Nanobody variants against a Sodalis stress-response A/B barrel protein

A tryptophan is the landmark of this site on the stress-response A/B barrel domain-containing protein from Sodalis. It sits on a strand rich in basic residues, beside a helical stretch that carries both kinds of charge. Every structure and every verdict on binding here comes from a computed model of the interface, not from measurement.

Target sequence: MIEHNVFWQFRHDASQETIRSVAKALLDMGTHIPSIKRARWYDNLSREQRDKGFHHMIALWFEDRSALEAYLAHPHHQSVSGDILLPALAQGVESLLVFDRQAEDGTDGR

Starting nanobody (VHH): EVQLLESGGGEVQPGGSLRLSCAASGFTFSDSAMSWYRQAPGKQREWVSTITPGGSTKYAESVKGRFTISRDNAKNTLYLQMSSLRAEDTAVYYCATVGGLEFIIETDVIKYWGQGTLVTVKP

A model of the two together, with the target as the first chain:
Amino acid sequence: MIEHNVFWQFRHDASQETIRSVAKALLDMGTHIPSIKRARWYDNLSREQRDKGFHHMIALWFEDRSALEAYLAHPHHQSVSGDILLPALAQGVESLLVFDRQAEDGTDGR
Amino acid sequence: EVQLLESGGGEVQPGGSLRLSCAASGFTFSDSAMSWYRQAPGKQREWVSTITPGGSTKYAESVKGRFTISRDNAKNTLYLQMSSLRAEDTAVYYCATVGGLEFIIETDVIKYWGQGTLVTVKP
């Protein structure tokens, strides 16, 4: 599996209600985009004052690279990104960080 | 403590209808994806349907058009309206969640399960 991690810097005037609404819209993509195996939203819990404004992230899991590429090209992903996510970010695409990793399945070798 | 309590199971004739309920507590229900699973005798537990925190729904192919998942966030309650029931729908039905802002259909990552409610569709 591939784990697609995206970290965000929201606008400083974005309310918690707005950020929650963005989170829910991103998670709803799982019902529209078949290649999404799992999606999970996380809040940054670090207290080291080194978060660099990245207070939130989403992780999405895909079967393989081909499934991730289908997601990135999917019209629904492009609509949600353009209409909902990017307007809430501090500096559009410059306010997101992508980190893809090879992931084990949900059993984690247990 | 997370608690999930299913109800509404019973016996029904083929073509009949049932409505299952799941009362939830111990987590922020409105922020959680909620799912129904089922397990027929001698079979593995299988995913039936999921509803996201935003209210979007997804169904297993075997139940599309016959089952409707819904939620009432004010009552912390998950529902499954089942119609056009068939013998192969006979199973114990489980309410399930991981208790967070998540979308998931994979059984092995579910953290919390209810006790189940039995649905029997007579032959």

Numbering is sequential along each chain and follows no antibody scheme. All mutations are in the binder, and each mutant is made from and compared with the incumbent, the best design so far.

1. The first mutation is F to G at position 103, in CDR3. The starting design has no reliable pose, so the partners of F103 are unknown. Predicted affinity goes down. The mutant cannot be placed reliably either, leaving the lost ring and a looser loop as possible causes.

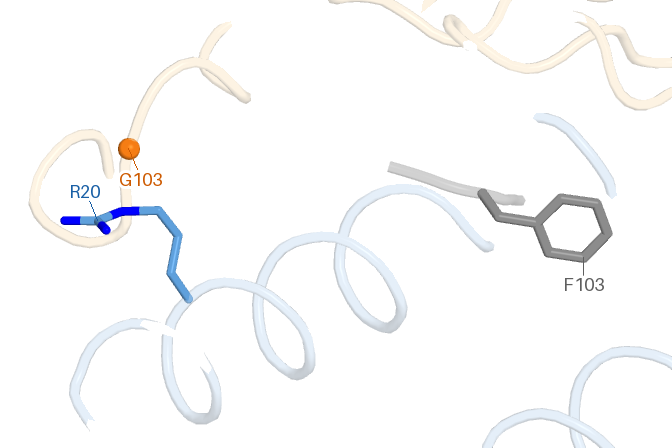
F to G at position 103, with the old binder laid onto the new pose, the old side chain in gray, the new residue in orange and target R20 in blue. Only one of the repeated predictions is pictured each time, with dashes for its possible hydrogen bonds; the description keeps to bonds found in a majority of the models.

2. E to R at position 102 reverses a CDR3 charge whose partners are likewise unresolved. The mutant is predicted to bind less strongly than the incumbent. Its pose is uncertain too, so no contact explains the drop.

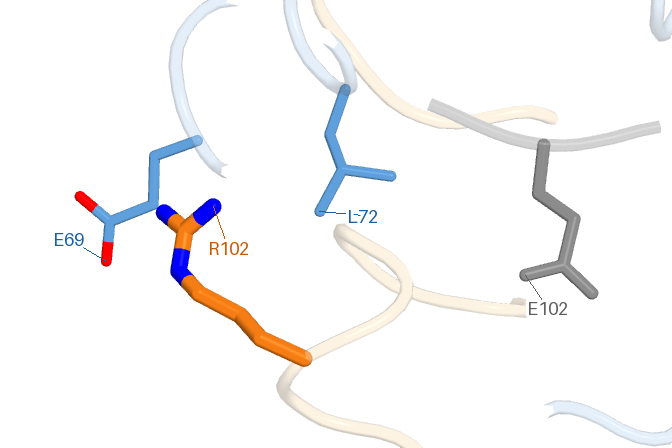
E to R at position 102, with the old binder laid onto the new pose, near target E69 and L72.

3. P to L at position 53 replaces a rigid CDR2 residue, again with no assignable contacts. The outcome is a predicted loss of binding. The pose stays unresolved, though proline may help to shape this turn.

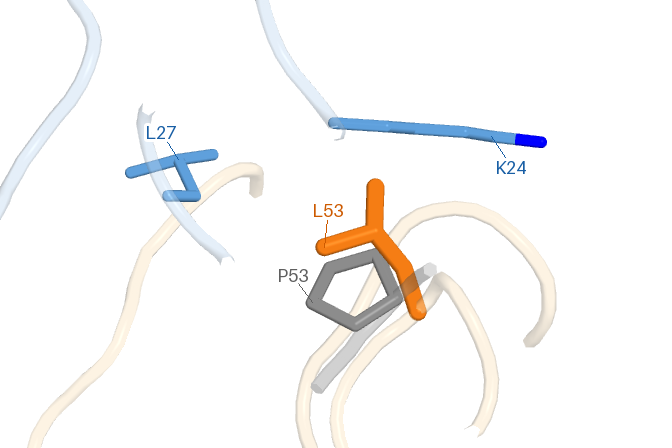
P to L at position 53, with target K24 and L27.

4. L to V at position 101 shortens a CDR3 side chain whose place on the target is uncertain. Computed affinity falls. There is no dependable pose to show why, but valine has less reach and branches closer to the backbone.

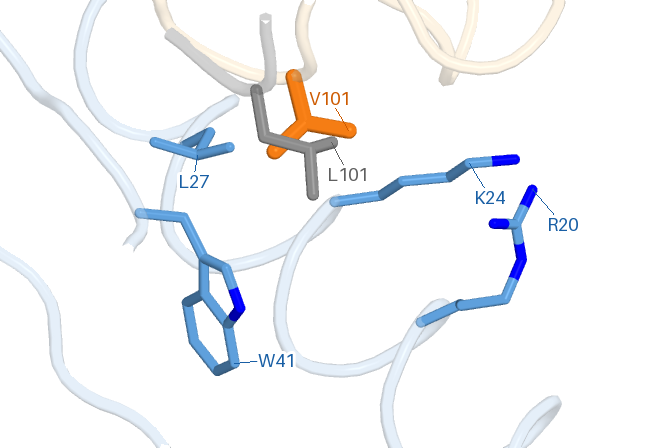
L to V at position 101, with target R20, K24, L27 and W41.

5. G to A at position 55, in CDR2, comes with L to G at position 101; neither old residue has known partners. The mutant is expected to bind less strongly than the incumbent, which is still the start. Its placement is unreliable, and the two effects cannot be separated.

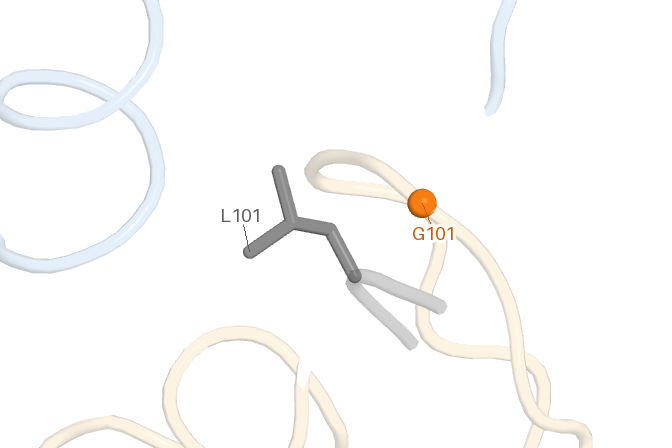
L to G at position 101, with the old binder laid onto the new pose and no target residue near enough to draw.

6. I to T at position 104 puts a smaller, polar side chain at another unplaced CDR3 position. The outcome is a large predicted gain in binding, and this mutant becomes the incumbent. The complex now has a defined pose, with T104 just brushing target K37 and R38. Threonine probably suits this charged neighbourhood better than isoleucine, though such light contact hardly explains the size of the gain.

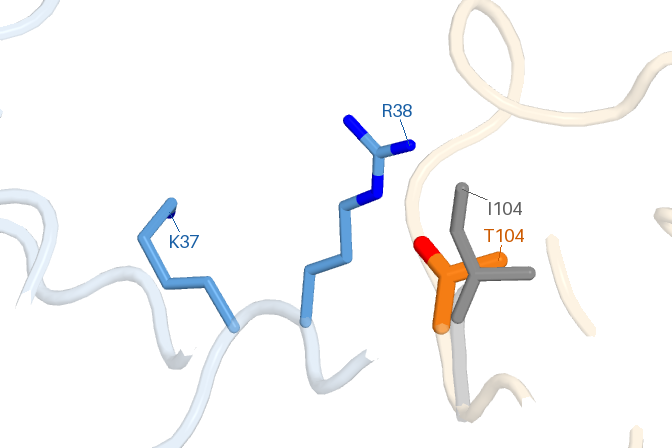
I to T at position 104, with target K37 and R38.

7. F to W at position 103 enlarges a residue that rests on target G30 and hydrogen-bonds, backbone to backbone, with target A39. Predicted affinity drops sharply. W103 keeps those contacts and also reaches target I36 and K37. The larger ring may fit awkwardly even while touching more of the surface.

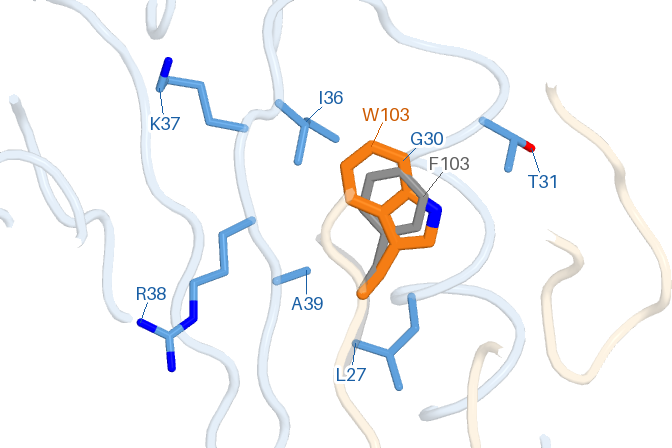
F to W at position 103, with target G30, I36, K37 and A39.

8. T to V at position 107 is paired with V to Y at position 109, both in CDR3. T107 has no lasting target contact, while V109 lies against target R38. The mutant is predicted to bind more strongly than the incumbent, and both mutations are kept. V107 stays clear of the target, Y109 covers target R38 and G106, and binder T104 gains a hydrogen bond to the backbone of target K37. The broader tyrosine is a plausible cause, but neither mutation is tested alone.

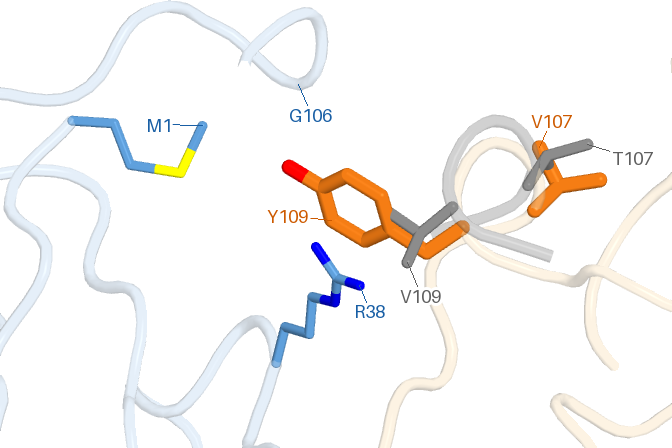
T to V at position 107 and V to Y at position 109, with target M1, R38 and G106.

9. D to Y at position 31 replaces a CDR1 residue that forms salt bridges with target R20 and K24. The outcome is a large loss of predicted binding. Y31 lies against R20 and hydrogen-bonds to it, but a neutral ring is apparently a poor substitute for a carboxylate beside these basic helix residues.

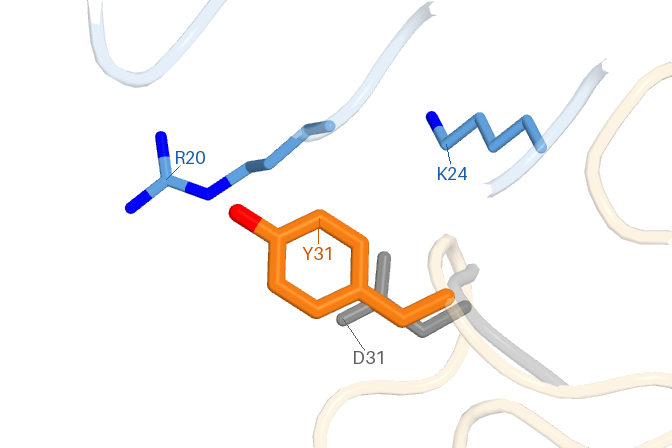
D to Y at position 31, with target R20 and K24.

10. F to R at position 103 puts a charge where the ring now covers target G30 and T31 and the backbone pairs with target A39. Modelled affinity falls steeply. The mutant has no trustworthy pose; presumably a flexible cation cannot replace a flat, nonpolar face against the helix.

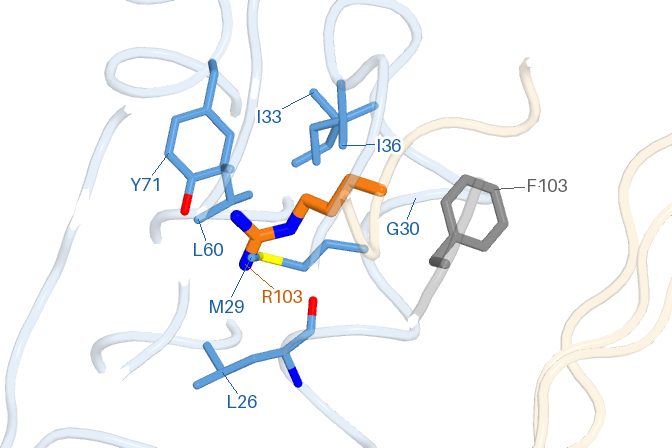
F to R at position 103, laid onto the earlier design's pose, with target L26, M29, G30, I33 and I36.

11. E to L at position 102 changes a residue that forms salt bridges with target R38 and R40 and lies along R40. The mutant is predicted to bind far less strongly than the incumbent. It cannot be placed with confidence, which suggests that charge pairing helps to locate CDR3 on the strand.

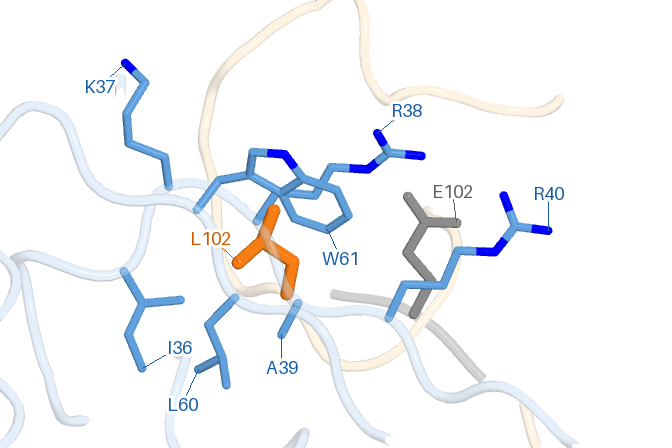
E to L at position 102, laid onto the earlier design's pose, with target K37, R38, A39 and R40.

12. T to Y at position 28, in CDR1, accompanies E to L at position 102. Binder T28 makes no persistent contact, while E102 pairs with target R38 and R40. The outcome is a large predicted loss. Y28 remains unengaged, and L102 rests on R40 without the salt bridges. Binder E106 picks up a salt bridge to target R38, and binder Y109 leaves target G106. The leucine could account for the loss, given its effect alone.

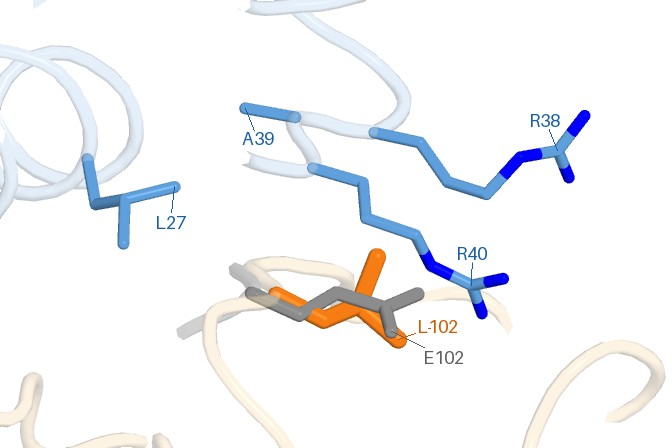
E to L at position 102 in the double mutant, with target L27, R38, A39 and R40.

13. G to N at position 54 adds a side chain at a CDR2 position with no stable target contact. Predicted affinity goes up, and the mutant becomes the incumbent. N54 only grazes target K24, A25 and D28, while binder T104 loses its hydrogen bond to target K37. An amide may suit this polar helix face, but the contacts offer no clear explanation.

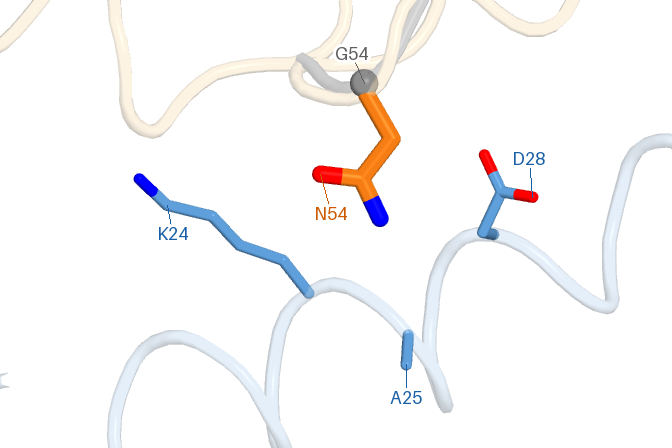
G to N at position 54, with target K24, A25 and D28.

14. E to A at position 102 trims the side chain that pairs with target R38 and R40. The mutant is expected to bind less strongly than the incumbent. A102 still touches R40, and binder L101 and E106 gain packing against target K24 and K37, respectively. That packing seems unable to repay the lost salt bridges.

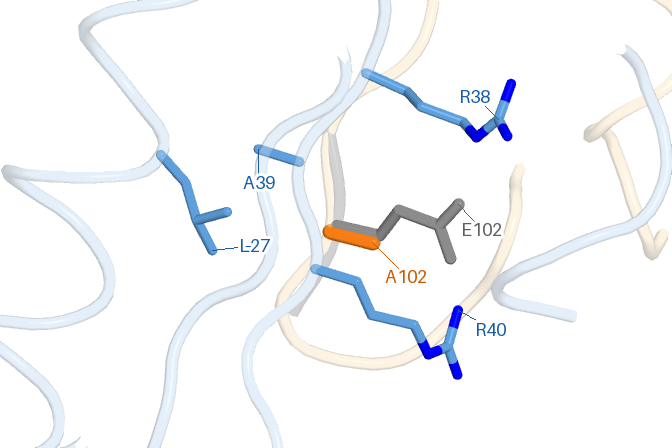
E to A at position 102, with target L27, R38, A39 and R40.

15. K to L at position 58 alters a CDR2 residue that leans on target T31. The outcome is no real change in predicted binding, so the incumbent stays. L58 merely skims target G30 and T31, suggesting that neither the lysine's charge nor its packing contributes much.

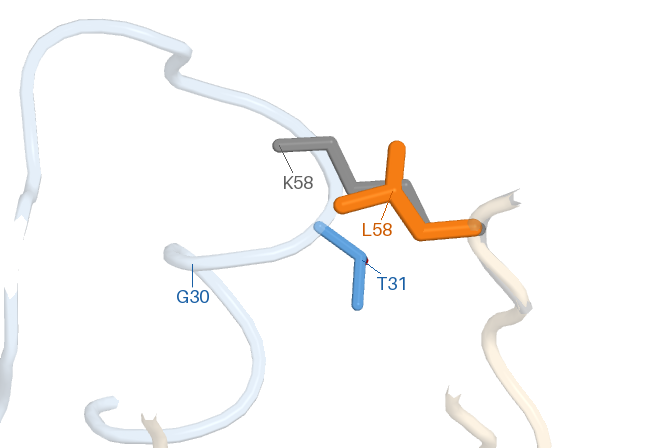
K to L at position 58, with target G30 and T31.

16. T to D at position 52, in CDR2, is combined with F to G at position 103. T52 sits against target D28 and hydrogen-bonds to it, while F103 engages target G30, T31 and A39. Computed affinity drops a long way, and no reliable pose remains. Repulsion between binder D52 and target D28 is plausible, as is the cost of removing the ring, but their shares are unknown.

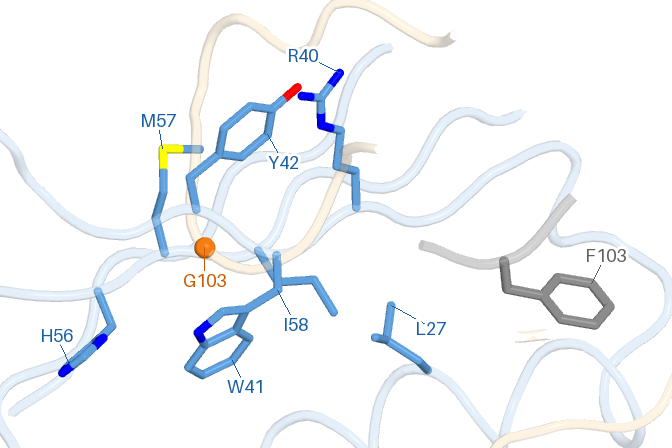
F to G at position 103, with the mutant laid onto the earlier design's pose, near target L27, R40, W41 and Y42.

17. S to T at position 56, in CDR2, comes with F to L at position 103. S56 hydrogen-bonds to target D28 and touches target T31, which F103 covers along with target G30. The mutant is predicted to bind much less strongly than the incumbent. T56 keeps the hydrogen bond and contacts target D28, T31 and H32. L103 retains target G30 and the backbone bond to A39 but loses T31. Binder K58 also leaves T31, binder E106 loses its salt bridge to target K37, and binder Y109 gains a hydrogen bond to the backbone of target G106. A need for phenylalanine would fit the other mutants at 103, although T56 may share the blame.

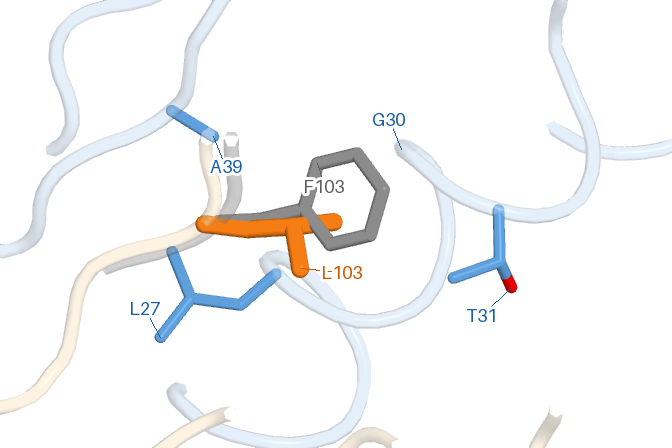
F to L at position 103, with target L27, G30, T31 and A39.

18. E to L at position 102 returns, now in the incumbent carrying N54, where E102 still bridges target R38 and R40. The outcome is a large loss of predicted binding, with no dependable pose. Leucine costs more than alanine in this same background, so its branched bulk may add a penalty to that of the missing charge.

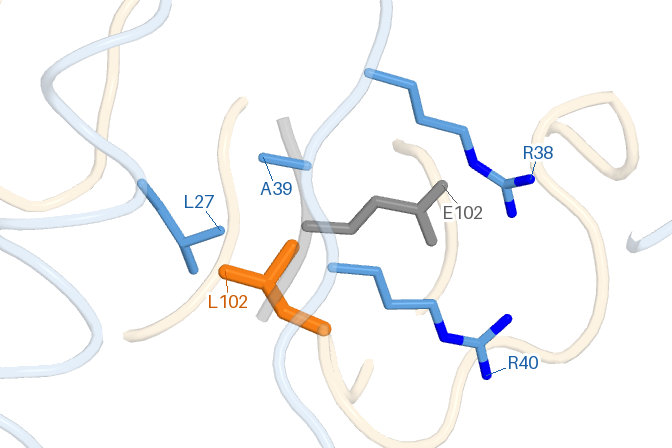
E to L at position 102, laid onto the earlier design's pose, with target L27, R38, A39 and R40.

19. S to Y at position 30 enlarges a CDR1 residue in glancing contact with target K24. Predicted affinity stays about the same, and the incumbent is retained. Y30 touches K24 just as lightly, probably because this position lies at the rim of the interface.

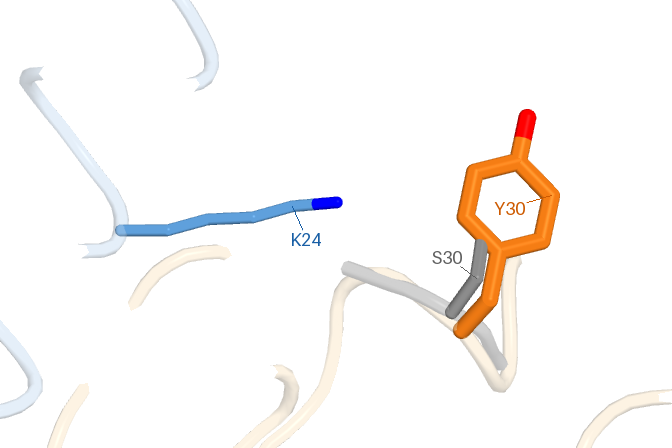
S to Y at position 30, with target K24.

The best design overall is mutant 13, which is predicted to bind far better than the start and has a confidently modelled interface. It carries G to N at position 54, I to T at position 104, T to V at position 107 and V to Y at position 109.

Final sequence: EVQLLESGGGEVQPGGSLRLSCAASGFTFSDSAMSWYRQAPGKQREWVSTITPNGSTKYAESVKGRFTISRDNAKNTLYLQMSSLRAEDTAVYYCATVGGLEFTIEVDYIKYWGQGTLVTVKP

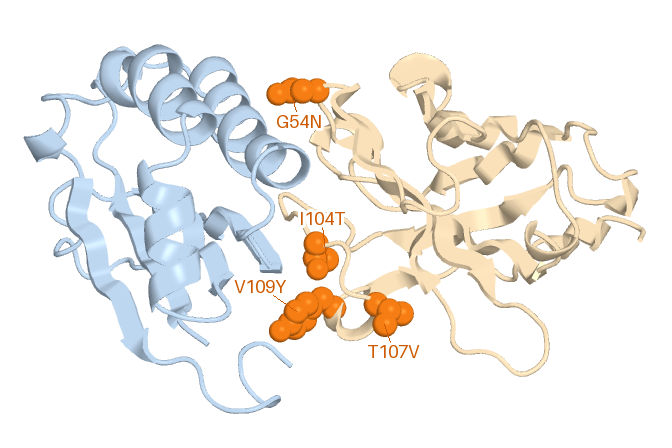
The whole final complex, with the target in pale blue, the binder in pale orange and the side chains that differ from the start as orange spheres.

Along the target's basic strand, the predictions favor a CDR3 that combines backbone pairing with negative charge. Binder L101 and F103 make backbone hydrogen bonds with target W41 and A39, respectively, while E102 pairs with target R38 and R40, and binder E106 with target K37. Side-chain shape appears to matter too: leucine is preferred at 101, against target L27 and W41, and phenylalanine at 103, against target G30 and T31. Nearby, the models favor a small polar threonine at 104, and tyrosine at 109 over target R38, tested only together with valine at 107.

On the helix, the favored binder offers an acidic D31 to target K24, rests P53 against the same lysine, and presents the small hydroxyl side chains of T52 and S56 to target D28, with a polar N54 alongside. Binder positions 30 and 58 tolerate the replacements tried. The predictions argue against removing the negative charge at 31 or 102, shortening 101, swapping the proline at 53 for leucine, keeping isoleucine at 104, or making 103 larger, smaller or positively charged.